The starting design was a 120-residue nanobody against the translation repressor RelE from Pseudomonadota. Residues are numbered sequentially along each chain, not by an antibody scheme.

Target: MRLRWTADAVRDRDAIYDYVEARSPRAAIRLDTLFSQRAADLSRLPAMGRPGRVPGTRELIAHRNYILVYDLTDTDVRILRLLHAARLWPPQERR

Starting binder: EVQLVESGGGLVQPGGSLTLSCAASGFTVSTYLMAWYRQAPGKKRELVAGIDSFDIIVYDDSVKGRFTISRDNAKNSVYLQMNSLRAEDTAVYYCARLNLGVRRDLKDVWGQGTLVTVSS

The predicted pose of the binder on its target:
């Protein structure tokens, strides 16, 4: 299946990169590479994630502290968000 | 050189068990998405089971509860324990390292396959 990152997911990924890079540039590169690899795993085996907290979505552990939120179309795996595991999801109000 | 070598196939009666082995060289299995596929005569190659670098496992519905995928990192090997075998499990079984989808013309790595025949 084709892998796509939504604008929201790209922003999540960039924010994590910037935060980690401020502390360790090498760790930022390693973590970002892992996120790319974990998303690519879904293009091969889309069923590896569990049903997500938001109906119609799925979730895959990308790192001990991060999850990928995604959904599936007939042709695409769409990465919707990349979230820290402790972060509130879904957002309350205005869902 | 990157290689996968399957072994453990053979002839077994219905209800029997086999363990397939996949020995990897040239890369570390624990950092990749590894899978078993099978191909019966006249059919296309189908996923049986997969295991990723976080030990997340997926099975095809037809083998859930009967087959178990595992990985031995010290031996750089992946296994498929097959129990309660049925005639429909007869196929050539392939071990694969699946490409990560972000490509520079990298391809999946496949073994030669090992034949499993379930017959009376």
């Amino acid at each position: 299946m084709r892998l796509r990152w939504t604008a929201d997911a790209v922003r999540d990924r960039d924010a994590i990169y910037d935060y980690v890079e401020a502390r360790s540039p090498r760790a930022a590169i390693r973590l970002d590479t892992l996120f790319s690899q974990r998303a690519a795993d879904l293009s091969r085996l889309p069923a590896m994630g569990r049903p997500g907290r938001v109906p119609g979505t799925r979730e895959l552990i990308a790192h001990r502290n991060y999850i990928l939120v995604y959904d599936l179309t007939d042709t695409d795996v769409r990465i919707l968000r990349l979230l820290h595991a402790a972060r509130l999801w879904p957002p309350q109000e205005r869902r | 050189e990157v290689q996968l070598v399957e072994s453990g196939g053979g002839l077994v009666q219905p209800g029997g068990s086999l363990t397939l082995s996949c020995a990897a060289s040239g890369f570390t299995v624990s950092t990749y998405l590894m899978a078993w596929y099978r191909q019966a005569p006249g059919k296309k190659r189908e996923l049986v089971a997969g295991i990723d670098s976080f030990d997340i496992i997926v099975y095809d519905d037809s083998v859930k509860g009967r087959f178990t995928i595992s990985r031995d990192n010290a031996k750089n090997s992946v296994y498929l324990q097959m129990n309660s075998l049925r005639a429909e499990d007869t196929a050539v079984y392939y071990c694969a390292r699946l490409n990560l989808g972000v490509r520079r013309d990298l391809k999946d790595v496949w073994g030669q396959g090992t034949l499993v025949t379930v017959s009376s």

The nanobody sat across a target helix, the loop after it and a neighbouring strand. From CDR3, L98, N99 and D108 gathered around the target's R44, while L100 reached its Q37. The binder's L33 (CDR1), L47 (framework), I56 and V58 (both CDR2) covered the nonpolar target loop residues L45, A47 and M48. Also in CDR2, D52 formed a salt bridge with target R38, and F54 lay against the strand. All structures and changes in binding described here were computed, not measured.

The first mutant, L98W, was predicted to associate with the target less readily than the starting design. Leucine had rested against the target's R44 and L45, and with tryptophan there the binder could not be placed reliably. The indole may have been too bulky for that spot.

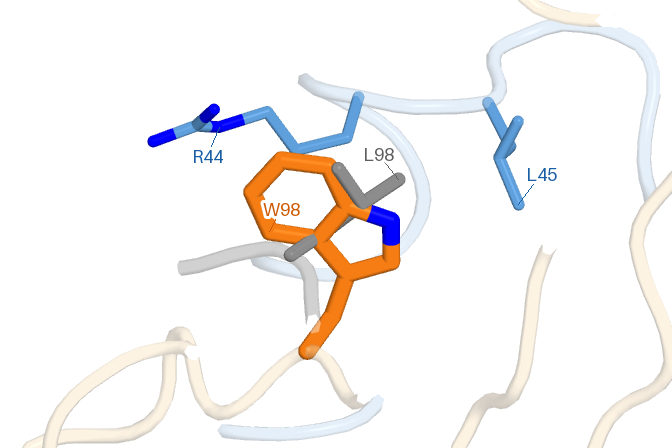
L98W beside target R44 and L45, with the old side chain in gray, the new one in orange and target residues in blue. Dashes in these pictures mark polar contacts in a single prediction; the text counts only contacts that most of the models share.

With F54P, predicted affinity went down. The phenyl ring had covered target R38 and the strand residues I61, A62 and H63, and the mutant gave no dependable structure. Proline removes that broad surface and restricts the backbone, either of which could have hurt CDR2.

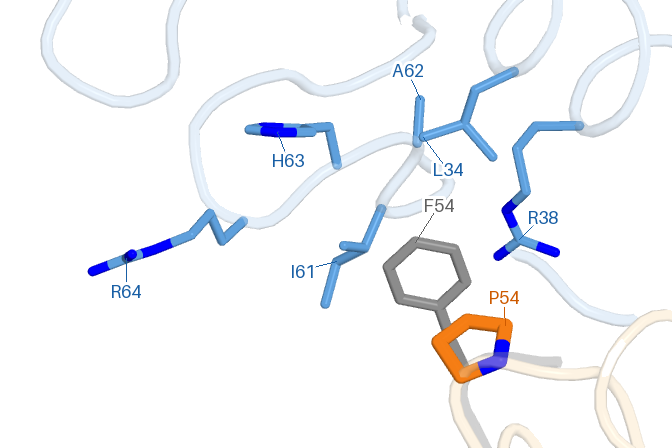
F54P laid onto the earlier pose, near target R38, I61, A62 and H63.

If the binder acquired F54W, the complex was expected to be less stable. Tryptophan kept an aromatic ring at the position facing the target strand, yet no convincing binding mode emerged. Aromatic character alone was apparently not enough, and the size or shape of the ring probably mattered.

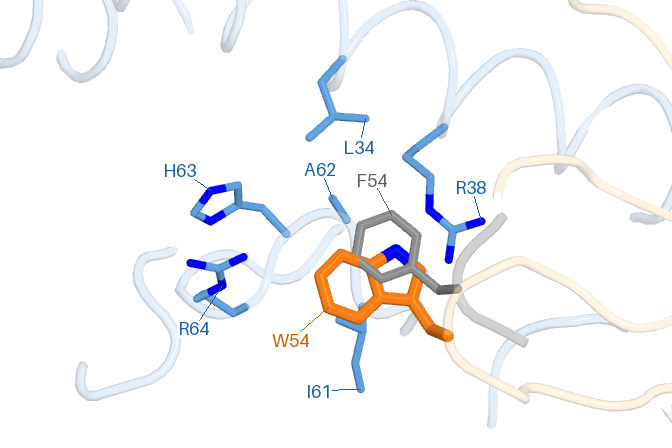
F54W with target R38 and the stretch from I61 to R64.

Next F54D was examined, and it diminished modelled binding. A short, charged side chain replaced the ring that had lain over target I61, A62 and H63, and its own contacts remained uncertain. Taken together, proline, tryptophan and aspartate suggested a surface that suited phenylalanine fairly specifically.

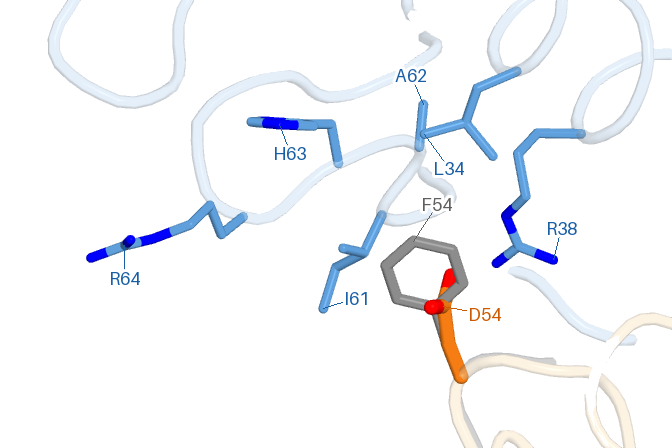
F54D overlaid on the earlier pose, with target R38, I61, A62 and H63.

The L98Y mutant was predicted to associate less readily than the running best, which was still the starting design. No trustworthy arrangement replaced the leucine's packing on target R44 and L45. As with tryptophan, a large flat ring seemed a poor substitute for a branched aliphatic side chain.

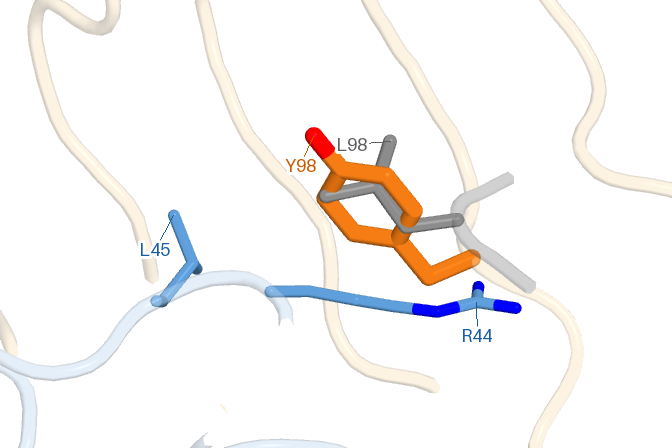
L98Y next to target R44 and L45.

For L33W, computed affinity fell. This CDR1 leucine had touched target D41, L45 and M48, where the helix runs into the loop. The mutant's placement was unresolved, but a position so central to the interface plausibly had little room for an indole.

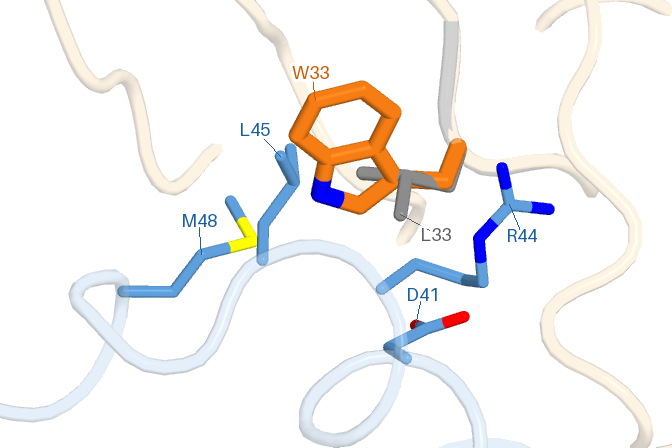
L33W set on the earlier pose, among target D41, R44, L45 and M48.

With I56N in the binder, the complex was predicted to be more stable, and this mutant became the running best. Isoleucine had touched only target M48. Asparagine kept that contact, reached L60 and I61, and hydrogen bonded to the backbone of I61, although the binder's L33 lost its contact with M48. An amide is a good partner for exposed backbone along a strand, which likely explained the gain.

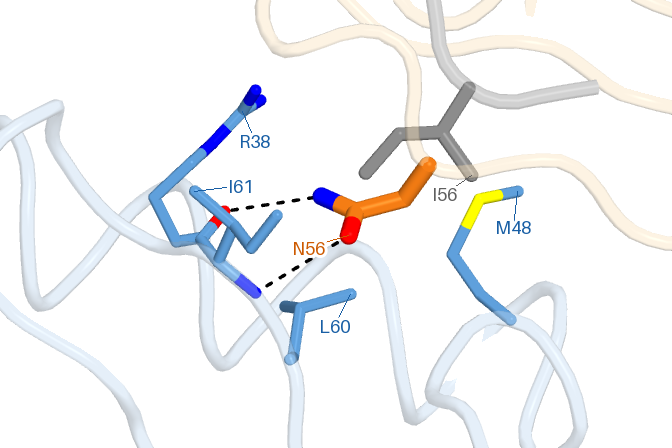
I56N with target R38, M48, L60 and I61.

D108N was examined on that background and greatly diminished predicted binding. The CDR3 aspartate had made a salt bridge with target R44, and the mutant could not be positioned with confidence. Asparagine is almost the same size but neutral, so the result pointed to the charge as the important feature.

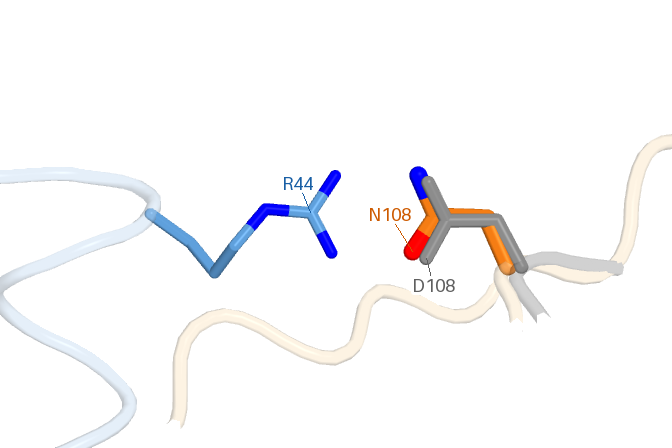
D108N laid onto the earlier pose, opposite target R44.

The D52Y mutant was modelled as associating far less readily than the running best. Aspartate had occupied a mixed environment, paired with target R38 but also close to the like charge of target D41. Tyrosine yielded no reliable complex, perhaps because its ring could not fit so close to the helix.

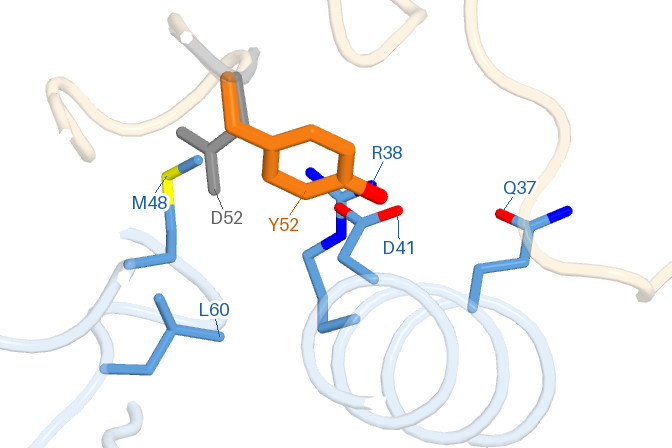
D52Y overlaid on the earlier pose, near target R38, D41 and M48.

With D52N, predicted affinity went up sharply, making I56N+D52N the running best. The salt bridge to target R38 was gone, but asparagine hydrogen bonded to target D41 and packed against both D41 and M48. Elsewhere, the binder's L33 gained contact with target R44 and M48, and its V58 with L45, while N56 stopped packing against I61.

Turning a repulsion from D41 into a hydrogen bond was apparently worth more than the salt bridge. The same swap had been costly at binder position 108, so it pays to check all of a charged residue's neighbours.

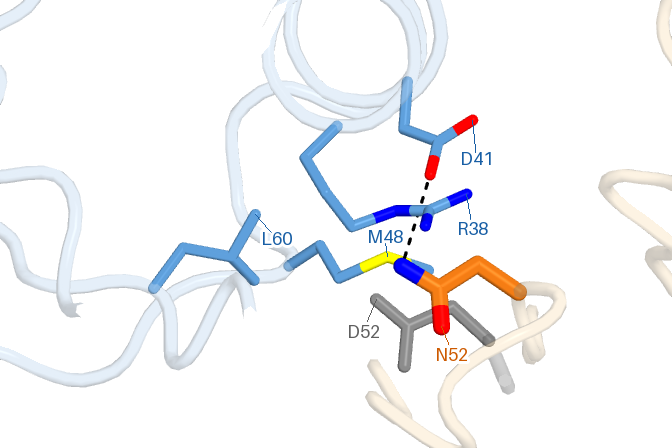
D52N among target R38, D41, M48 and L60.

If the binder also took on G50F, the complex was expected to be far less stable. This CDR2 glycine had only grazed target L45 and M48, which could look like a gap worth filling. Phenylalanine left the binding mode undetermined, suggesting that the lack of a side chain had let the target loop come close.

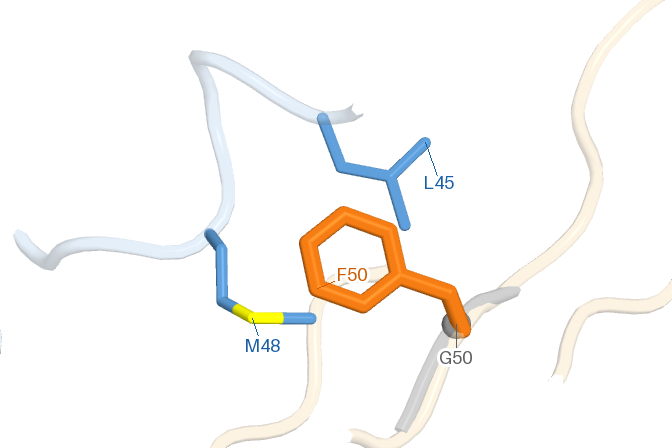
G50F set on the earlier pose, facing target L45 and M48.

When N52V was examined, computed binding was greatly diminished. Valine could not reproduce the asparagine's hydrogen bond to target D41, and no credible pose was found. Of the residues tried here, only asparagine combined small size, neutrality and a hydrogen bond donor, which would account for its lead over aspartate, tyrosine and valine.

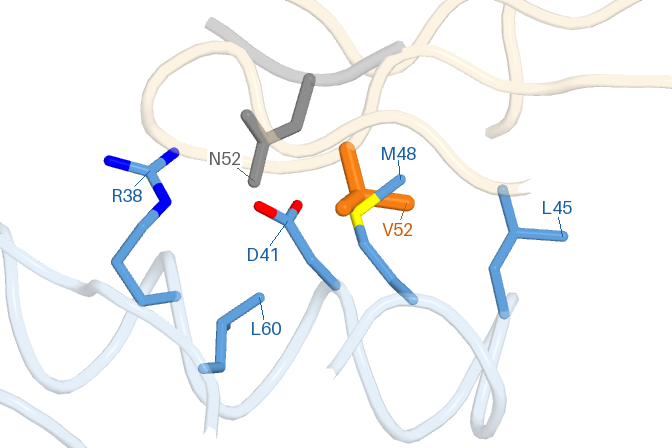
N52V laid onto the earlier pose, with target R38, D41, L45 and M48.

The V58I mutant was predicted to associate less readily than the running best. Valine by now lay against target L45, A47 and M48, and isoleucine touched the same residues. The contacts did not explain why the slightly larger side chain did worse.

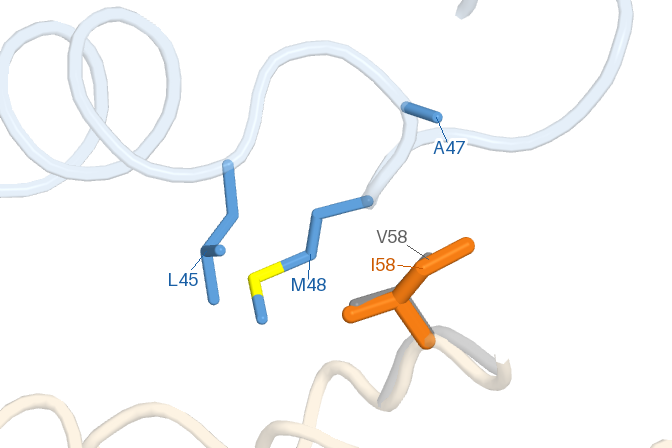
V58I against target L45, A47 and M48.

For L33T, modelled affinity dropped steeply. In the running best, the leucine spanned target D41, R44, L45 and M48, whereas the mutant had no well-defined placement. Threonine is shorter and more polar, and probably could not cover that patch. Since tryptophan had also lost ground, the position seemed to need a medium-sized hydrophobic residue.

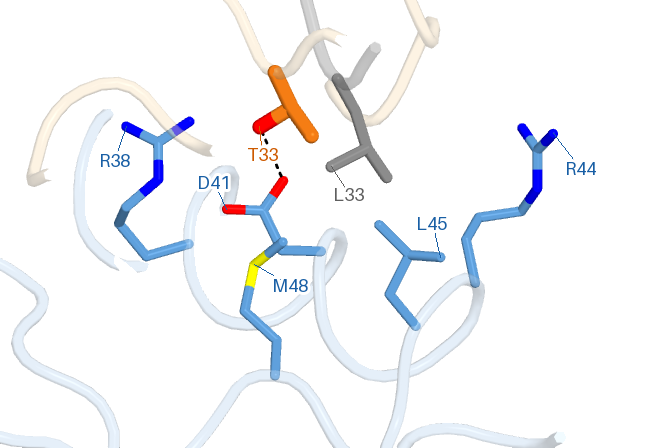
L33T with target D41, R44, L45 and M48.

With I57T in place, the complex was expected to be about as stable as before, and the substitution was not carried forward. Both side chains merely brushed target M48, and the binder's N52 lost its packing against D41 at no evident cost. This CDR2 side chain appeared to contribute little, despite lying between two interface residues.

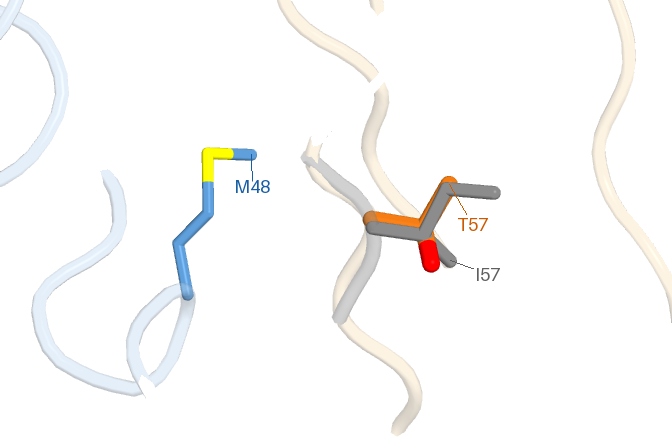
I57T near target M48.

L100T was examined next and enhanced predicted binding, so I56N+D52N+L100T became the running best. The CDR3 leucine had by this stage been lying against target A40 and D41. Threonine touched only A40, while the binder's V102 picked up target Q37 and its N52 stopped packing against D41. A smaller, more polar residue may have let CDR3 settle better along this largely polar helix, even though the residue itself touched less of it.

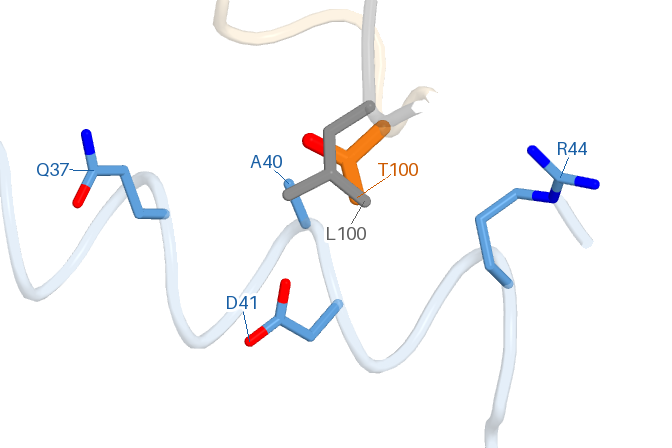
L100T beside target Q37, A40, D41 and R44.

The V58Q mutant was predicted to associate about as readily as the running best and was not kept. Glutamine retained the contacts with target L45, A47 and M48 and added hydrogen bonds to the backbone of A47 and M48. Those bonds may only have repaid the cost of stripping water from a flexible polar side chain and fixing it in place.

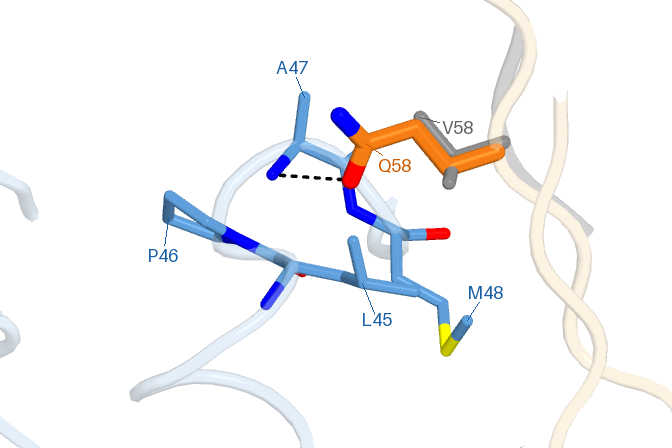
V58Q along target L45, P46, A47 and M48.

With L98G, computed affinity went down markedly. Glycine removed the side chain that had leaned on target R44 and L45, and the binder no longer had a clear position. Lost packing and a more flexible CDR3 could both have contributed. Alongside the aromatic substitutions, this suggested that leucine was close to the ideal size.

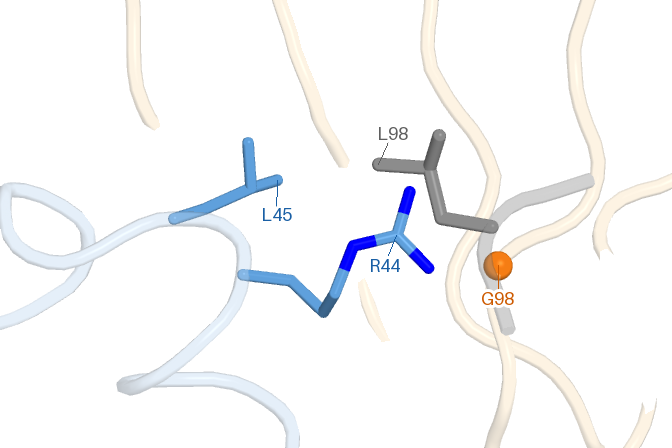
L98G next to target R44 and L45.

The best design overall was D52N+I56N+L100T, which was predicted to bind far better than the start and had a confidently modelled interface.

Final binder: EVQLVESGGGLVQPGGSLTLSCAASGFTVSTYLMAWYRQAPGKKRELVAGINSFDNIVYDDSVKGRFTISRDNAKNSVYLQMNSLRAEDTAVYYCARLNTGVRRDLKDVWGQGTLVTVSS

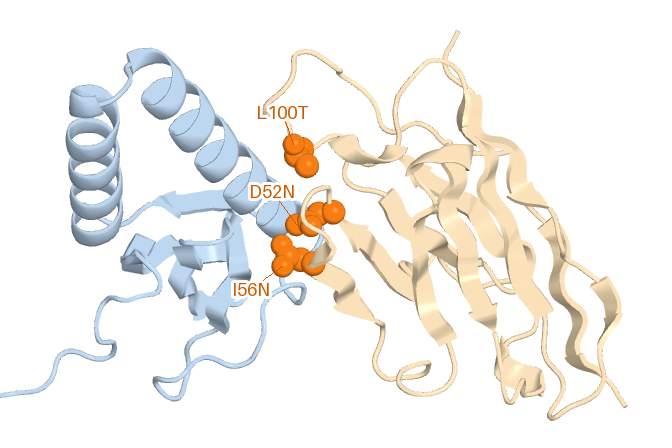
The whole final complex, with the target in pale blue, the binder in pale orange and the D52N, I56N and L100T side chains as orange spheres.

For this face of RelE, the predictions favored closely fitted hydrophobic residues supported by a few specific polar contacts. On the binder, that meant leucine at 33 over target D41, R44, L45 and M48, leucine at 98 against R44 and L45, and phenylalanine at 54 on the strand from I61 to H63. They favored a negative charge at binder position 108 to pair with target R44, but a small neutral amide at 52 to hydrogen bond with target D41. Another asparagine, at 56, suited the backbone of target I61, and threonine was preferred to leucine at 100. In the final model, target R38 still had a polar partner in the binder's S53, though that position was never varied.

The predictions argued against large rings at binder positions 33, 50, 52 and 98, against cutting back the leucines at 33 and 98, and against every replacement tried for F54. They also disfavored neutralizing D108 or facing target D41 with aspartate or valine at 52. There was more latitude at 57, which accepted threonine, and at 58, where glutamine did about as well as valine although isoleucine did worse.